The target was the C-terminal domain-containing protein of a PadR transcription regulator from Bacillus, with this sequence: MRQWLRTKDPIPETTKDEFMLKTFFISSMDKKKEAADLFAYQLLERTKKVDVLEQKLHALTEEDPSAESLHSAQFGHYLVLTRAIEKEKGYVRWLQKTLKRIDSSMI

The binder was an antibody Fv, its heavy and light chains each numbered sequentially, and it started as: VH: EVQLVESGAEVKKPGASVKVSCKASGYTFDIQFITWVRQAPGQGLEWMGWIITSVGYANYAQRLQGRVTMTTDTSTSTAYMELRSLRSDDTAVYYCARLGLSLGRHKTLYLDPWGQGTLVTVSS VL: DIQMTQSPSSLSASVGDRVTITCRASQSIGYNLNWYQQKPGKAPKLLISAASTLQSGVPSRFSGSGSGTDFTLTISSLQPDDFATYYCQQANFYSQTFGQGTKLEIK

This is the structural model for those sequences.
Amino acid sequence: MRQWLRTKDPIPETTKDEFMLKTFFISSMDKKKEAADLFAYQLLERTKKVDVLEQKLHALTEEDPSAESLHSAQFGHYLVLTRAIEKEKGYVRWLQKTLKRIDSSMI
Amino acid sequence: EVQLVESGAEVKKPGASVKVSCKASGYTFDIQFITWVRQAPGQGLEWMGWIITSVGYANYAQRLQGRVTMTTDTSTSTAYMELRSLRSDDTAVYYCARLGLSLGRHKTLYLDPWGQGTLVTVSS
Amino acid sequence: DIQMTQSPSSLSASVGDRVTITCRASQSIGYNLNWYQQKPGKAPKLLISAASTLQSGVPSRFSGSGSGTDFTLTISSLQPDDFATYYCQQANFYSQTFGQGTKLEIK
């Protein structure tokens, strides 16, 4: 464990994102509604993900009020949760903006 | 938690329009997907569509396209449903409900919570 | 649209009876099936999501089963509080459909 943590190798990215692949080809969708519906469904999913993550963070800090401390056994969990929340919130904001653009314009 | 409060009962004549409001209260980061469902007296539930309150994008039941418009006021987290060219068979209780997503073993959509319902009576 | 057919349309039963209500979809919907209970003058209440997931606060005498096209709601021992109309729902994001309802009357 400690030796692995000190390794300087690049950290690989292993996640594929089918939604982003579909977004890349959004101009191949025949109708504005198809694109809008794709984004609306993803918005529902990401919003639920934010809610779930915030509930987990609340539960963590209720159980361990010192979770934000570097010396807490829960600090790594806290960092992972807060980073995940920031990522999902950014995703939600981008989806809202983009859906408004799609809804108000022709594709 | 989230609560949905609808506007009061309405009596309308055929050919008029009605606009029902649904105000969401309670904290969340959630963008609310407000679904409208109606129920004629002694009848079952009929899905009318949904609207995203923060964006204003809506999806309507095919039977009602052309007669229904859903709108939103994002500053008050309020959704509106307007039904035009009313007929006597539009007499119903109109419910709003939040479209929720379960991330359990099977990802599923459901309606919870529901507003208290708004009776719209269309009579000559 | 996916048609949802409930059976029976009405039912009378005694306290303590085992009650079974069925719901059939016109095409496969996987596990995307919810059950609602509605009492006179009240909004529907979600009982079961995802065919079999019992909602918090719902008595354990309620259970759901099935997948694909055929689904069942079971009340293992009927109580006076169970007098209501029951609806199944397929909850596709793009179009949602309710069964016509099953009215359960207590003898």

The site lay on helices, spanning roughly target Lys33 to Val52 and Val92 to Met106, where nonpolar side chains sat among charged ones. All structures and binding changes were predictions, not measurements.

The first trial put tryptophan in place of heavy Phe33, proline in place of heavy Asn59 and methionine in place of light Tyr94. Computed binding fell sharply. Phe33 had rested on target Ala40, Leu43 and Leu44, Asn59 had hydrogen-bonded to target Lys33, and Tyr94 had lain against target Asp37. The variant could not be placed reliably, so crowding by tryptophan and the loss of asparagine's amide remained only possible causes.

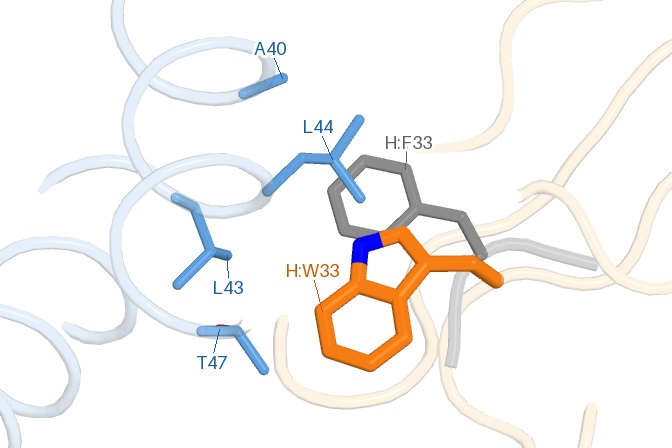
Tryptophan in place of heavy Phe33 near target Ala40, Leu43, Leu44 and Thr47, with the old side chain gray, the new one orange and target residues blue. Each close-up shows one of several predicted models, with close polar atoms joined by dashes; the text follows the consensus of the predictions, so the two can differ.

The second trial used aspartate in place of heavy Val55 and tyrosine in place of heavy Leu101. Computed binding dropped steeply. Val55 had touched target Gln96, Leu99 and Lys100, while Leu101 had covered target Leu44, Glu45 and Lys48. No trustworthy complex emerged, but a charge against leucine or a bulky ring in a snug space could each have been costly.

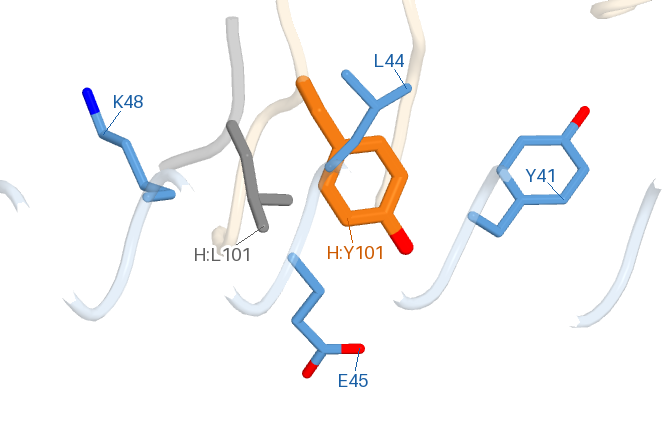
Tyrosine in place of heavy Leu101, with target Tyr41, Leu44, Glu45 and Lys48.

With leucine in place of heavy Phe29 and asparagine in place of heavy Ser54, computed binding went up. Phe29 had leaned on target Lys89 and Val92, whereas leucine found no lasting contact. Ser54 had hydrogen-bonded to target Gln96, and Asn54 made backbone hydrogen bonds to both Gln96 and Lys100. Nearby, heavy Tyr57 gained packing on target Asp37 and heavy Val55 left target Lys100. Better polar anchoring may have helped, though neither replacement was tested alone. Both were carried forward in the best design so far.

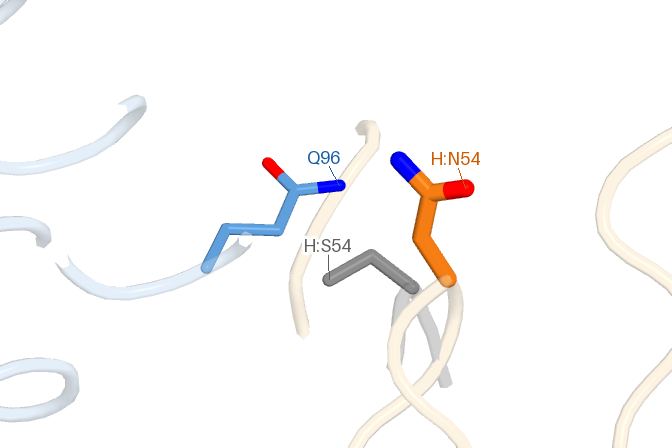
Asparagine in place of heavy Ser54, beside target Gln96.

Next came leucine in place of heavy Tyr57, tryptophan in place of heavy Leu99 and phenylalanine in place of light Tyr94. Computed binding went far down. Tyr57 had spread across target Ala36, Asp37, Ala40, Leu99 and Asp103, with a hydrogen bond to Asp37 that leucine's side chain could not supply. Heavy Leu99 had only grazed target Leu44, and Tyr94 had met target Asp37. With the new arrangement uncertain, the causes could not be separated.

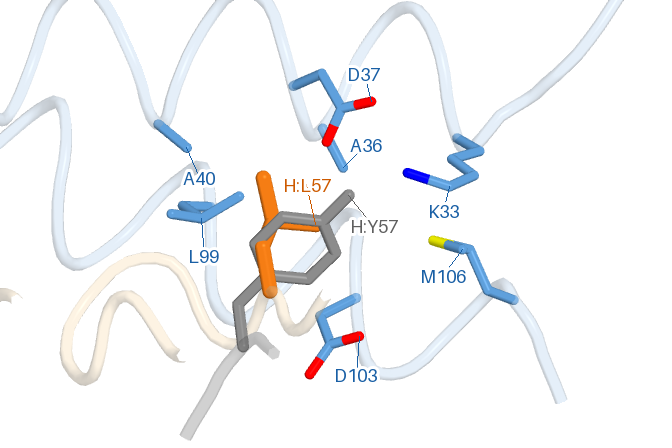
Leucine in place of heavy Tyr57, overlaid on the earlier pose, with target residues including Asp37, Ala40, Leu99 and Asp103.

Valine in place of heavy Leu109 and serine in place of light Thr53 left computed binding about level. Leucine and valine alike merely brushed target Leu44, and light position 53 stayed clear of the target. Heavy Leu101 lost its backbone hydrogen bond to target Lys48 without evident cost. Neither replacement was kept.

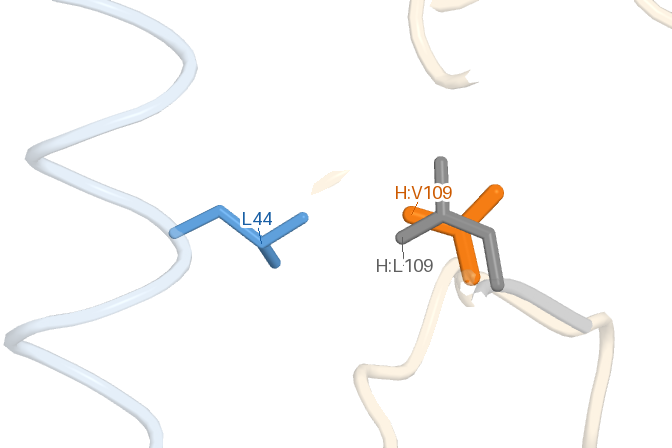
Valine in place of heavy Leu109, near target Leu44.

The sixth trial paired valine in place of heavy Ile31 with serine in place of light Thr53. Computed binding hardly moved. Valine reached target Leu43 and Gln96 as isoleucine had, suggesting that the extra carbon added little, and the serine again had no regular partner. Both were set aside.

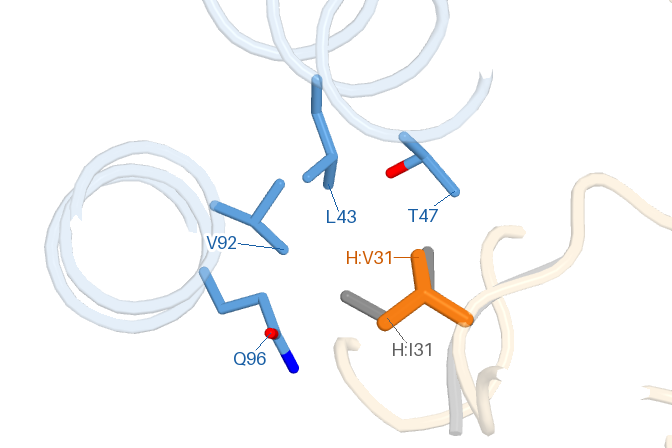
Valine in place of heavy Ile31, with target Leu43, Thr47, Val92 and Gln96.

Aspartate in place of light Asn32 and phenylalanine in place of light Leu33 made no clear difference to computed binding. Neither position engaged the target before or after. Packing of heavy Leu101 on target Leu44 and of heavy Lys107 on target Glu45 lapsed, apparently harmlessly. The best design so far stood.

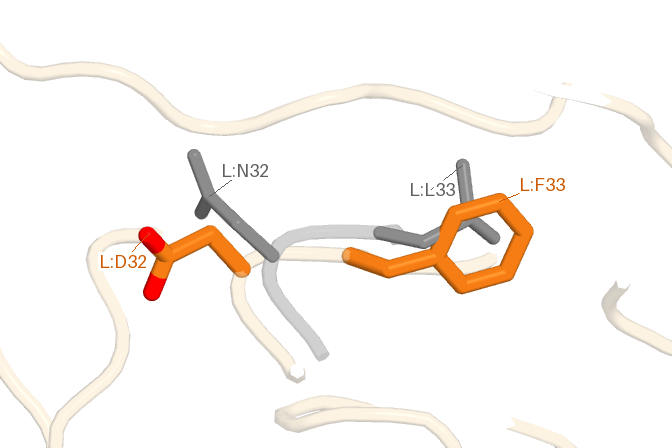
Aspartate in place of light Asn32 and phenylalanine in place of light Leu33, with no target residue near enough to draw.

The eighth trial placed valine in place of heavy Tyr57, isoleucine in place of heavy Leu101 and phenylalanine in place of heavy Leu103. Computed binding went down. Valine still reached target Leu99 and Asp103 but gave up Ala36, Ala40 and Asp37, hydrogen bond included. Ile101 kept leucine's packing without its backbone bond to target Lys48, and heavy Asn54 lost its bond to target Lys100. Phe103 added target Glu45 to its Lys48 contact, and some packing appeared elsewhere. These gains seemed not to offset the losses, of which tyrosine's reach between the helices was the broadest.

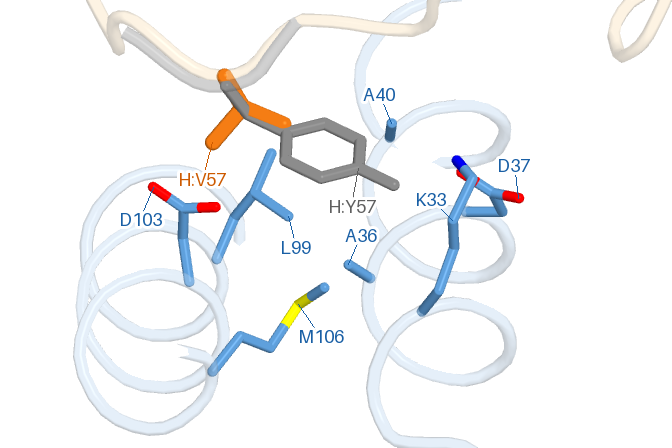
Valine in place of heavy Tyr57, with target residues including Ala36, Asp37, Ala40, Leu99 and Asp103.

Valine in place of heavy Phe33, tryptophan in place of heavy Tyr57 and histidine in place of light Phe93 sent computed binding down heavily. Both phenylalanines had covered target Ala40 and Leu44, with Phe93 also meeting Tyr41. The variant had no dependable placement. Smaller or more polar residues may have covered that patch poorly, and tryptophan lacked the hydroxyl that tyrosine could offer target Asp37.

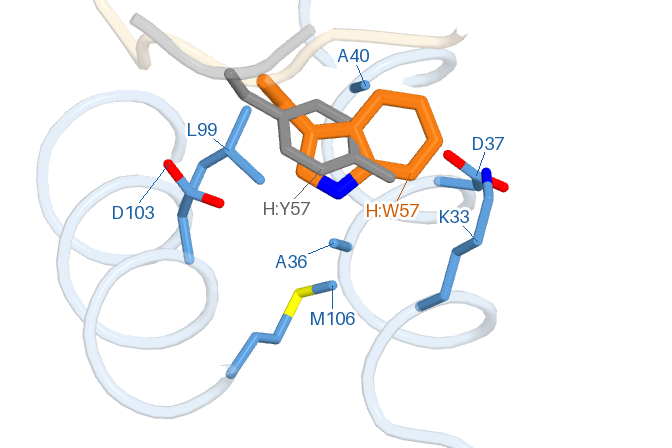
Tryptophan in place of heavy Tyr57, overlaid on the earlier pose, with target residues including Asp37, Ala40, Leu99 and Asp103.

The tenth trial combined alanine in place of heavy Ile31, leucine in place of heavy Phe33 and leucine in place of heavy Tyr57. The fall in computed binding was large. The original residues had together covered target Ala40, Leu43, Leu44, Gln96 and Leu99. Every replacement was smaller, so underfilling was a plausible cause, although the modelled complex was too doubtful to show it.

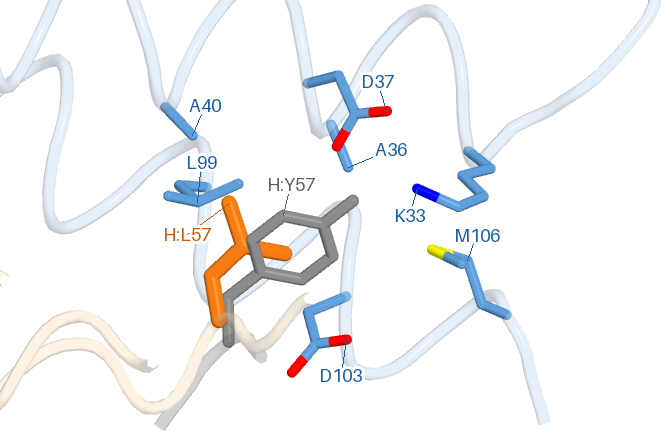
Leucine in place of heavy Tyr57, superimposed on the earlier pose, with target residues including Ala36, Asp37, Ala40 and Leu99.

With lysine in place of heavy Ile52, leucine in place of heavy Asn54 and aspartate in place of light Phe93, computed binding plunged. Ile52 had sat on target Ala40 and Leu43, Phe93 on target Ala40, Tyr41 and Leu44, and Asn54 had bonded to target Gln96 and Lys100. No convincing binding mode was found. Charges are costly to bury against nonpolar surface, which may have been the difficulty.

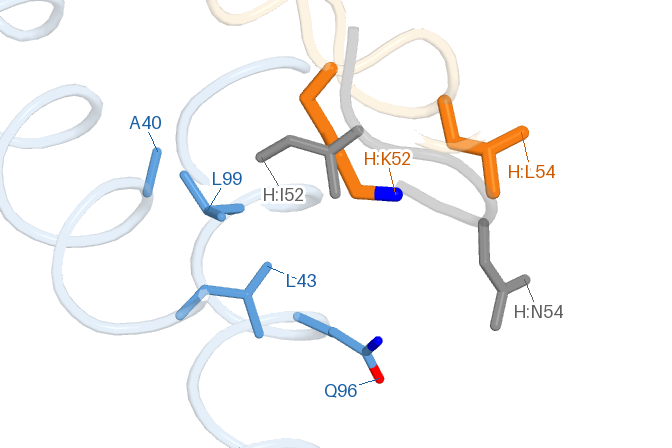
Lysine in place of heavy Ile52 and leucine in place of heavy Asn54, with target Ala40, Leu43, Gln96 and Leu99.

Then came asparagine in place of heavy Gly100 and valine in place of heavy Thr108. Computed binding held roughly steady. Asparagine hydrogen-bonded to target Lys48 where glycine had offered nothing, and position 108 remained out of contact. Meanwhile heavy Leu101 slipped off target Leu44 and heavy Lys107 stopped packing on target Glu45, perhaps cancelling the gain. The pair was not adopted.

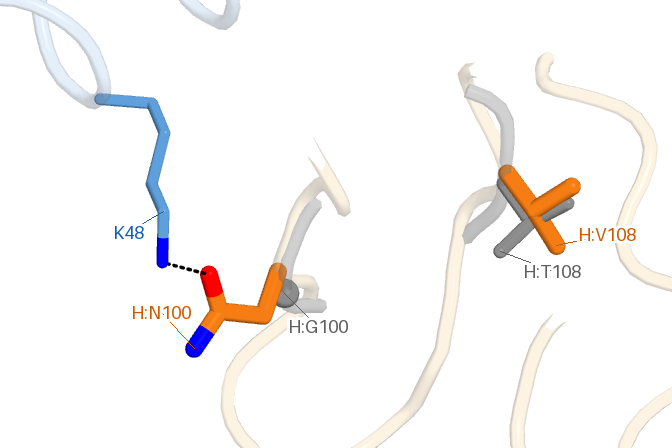
Asparagine in place of heavy Gly100 and valine in place of heavy Thr108, with target Lys48.

The thirteenth trial brought valine in place of heavy Phe33, glutamate in place of heavy Asn59 and tryptophan in place of light Phe93. Computed binding declined severely. Glutamate might in principle have paired with target Lys33, Asn59's partner, but both rings on target Ala40 and Leu44 were resized at the same time. The variant's position was too uncertain to tell which mattered.

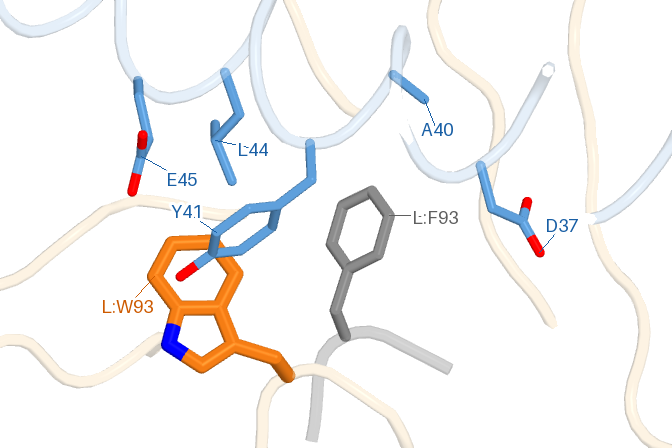
Tryptophan in place of light Phe93, overlaid on the earlier pose, with target Asp37, Ala40, Tyr41, Leu44 and Glu45.

Asparagine in place of heavy Gly100, aspartate in place of heavy Ser102 and lysine in place of light Tyr94 raised computed binding. Lysine kept tyrosine's packing on target Asp37 and added a salt bridge to it. Asn100 again bonded to target Lys48, with the same neighbouring losses as before, while position 102 had no stable contact as either residue. Heavy Leu99 gained target Leu44, and heavy Leu103 gained target Lys49. Since Asn100 had brought no gain in its earlier pairing, the salt bridge was the likeliest explanation, though it was not isolated. All three replacements entered the best design so far.

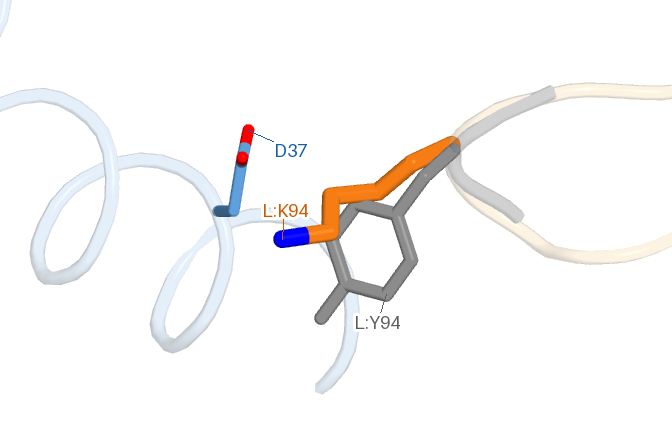
Lysine in place of light Tyr94, beside target Asp37.

Valine in place of heavy Ile31 and glycine in place of light Asn92 left computed binding essentially unchanged. Valine preserved the contacts with target Leu43 and Gln96, and light position 92 stayed off the target. Heavy Tyr57 picked up target Met106 as heavy Asn54 lost its bond to target Gln96. Neither replacement was retained.

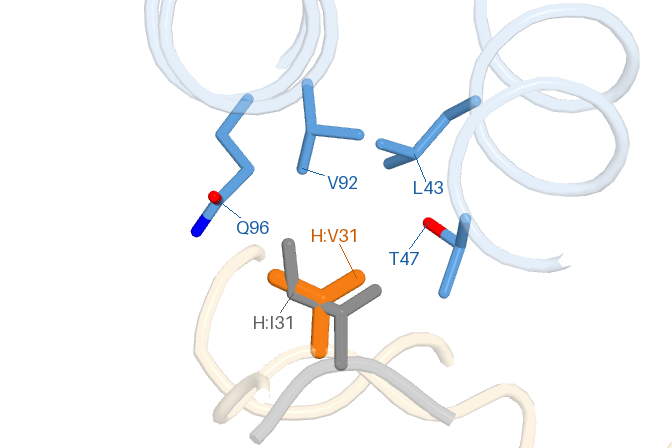
Valine in place of heavy Ile31, among target Leu43, Thr47, Val92 and Gln96.

The sixteenth trial had tyrosine in place of heavy Phe33, glutamate in place of heavy Gly56 and glycine in place of heavy Asn100. Computed binding went down. Tyrosine hydrogen-bonded to the target backbone at Ala40 and Leu44, and its packing shifted from Ala40 and Leu44 to Leu43 and Leu44. Glu56, like glycine, only skimmed target Asp103, but brought a like charge near it. Glycine at 100 gave up the bond to target Lys48, heavy Leu101 also left Lys48, and heavy Asn54 lost its bonds to target Gln96 and Lys100. Those losses may have outweighed the new bonds and some packing regained elsewhere.

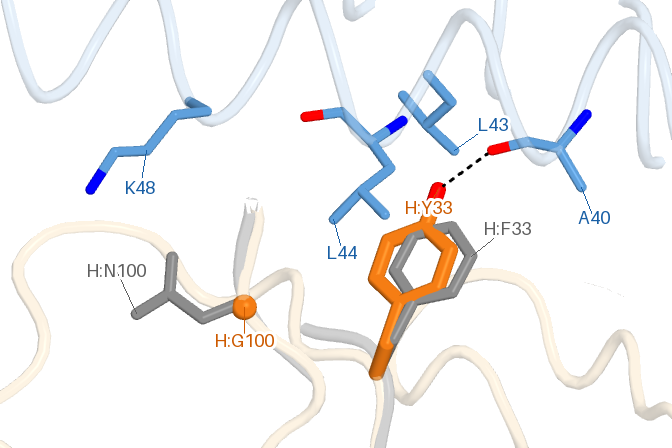
Tyrosine in place of heavy Phe33 and glycine in place of heavy Asn100, with target Ala40, Leu43, Leu44 and Lys48.

With valine in place of heavy Ile31, aspartate in place of light Asn32 and phenylalanine in place of light Leu33, computed binding stayed about the same. Valine once more met target Leu43 and Gln96, the light positions remained unengaged, and heavy Asn54 lost its bond to target Gln96. Nothing was carried forward.

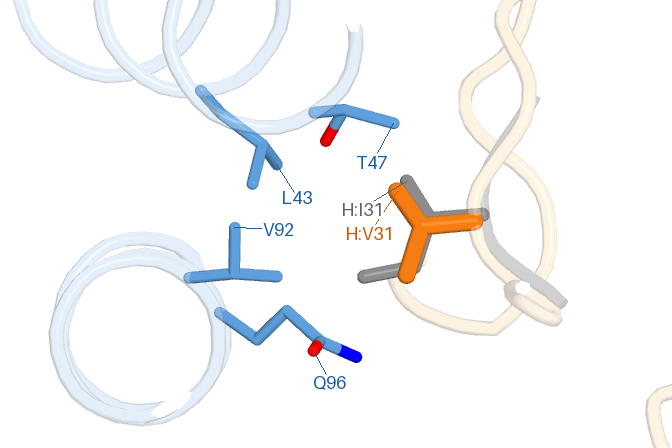
Valine in place of heavy Ile31, shown with target Leu43, Thr47, Val92 and Gln96.

The best design overall came from the fourteenth trial: VH: EVQLVESGAEVKKPGASVKVSCKASGYTLDIQFITWVRQAPGQGLEWMGWIITNVGYANYAQRLQGRVTMTTDTSTSTAYMELRSLRSDDTAVYYCARLNLDLGRHKTLYLDPWGQGTLVTVSS VL: DIQMTQSPSSLSASVGDRVTITCRASQSIGYNLNWYQQKPGKAPKLLISAASTLQSGVPSRFSGSGSGTDFTLTISSLQPDDFATYYCQQANFKSQTFGQGTKLEIK

It differed from the start by heavy Leu29, Asn54, Asn100 and Asp102 and light Lys94, and its computed binding was higher. Its interface was predicted with moderate confidence, and in that model heavy Leu29 rested on target Thr47 and Val50.

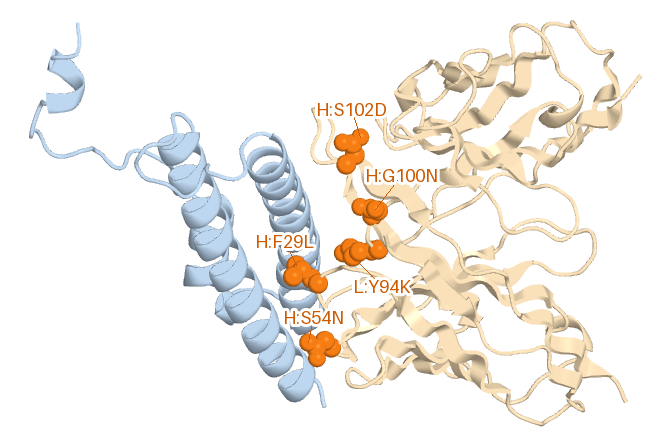
The whole final complex, with the target pale blue, the binder pale orange and side chains that differ from the start as orange spheres.

The predictions favored a close-fitting nonpolar cover over target Ala40, Leu43 and Leu44: phenylalanine at heavy 33 and light 93, isoleucine at heavy 52, and isoleucine or valine at heavy 31. They favored tyrosine at heavy 57, spanning the helices and bonding to target Asp37, with valine at heavy 55 against target Leu99 and leucines at heavy 101 and 103 along target Lys48. Around this core, the preferred design matched polar partners, with light Lys94 to target Asp37, heavy Lys107 to Glu45, heavy Asn59 to Lys33, heavy Asn100 to Lys48, and heavy Asn54 to Gln96 and Lys100.

The changes to avoid appeared to be resizing the central aromatic rings and putting charges on the nonpolar patch, although these were only tried in combinations. Light-chain replacements away from the interface brought no clear predicted benefit.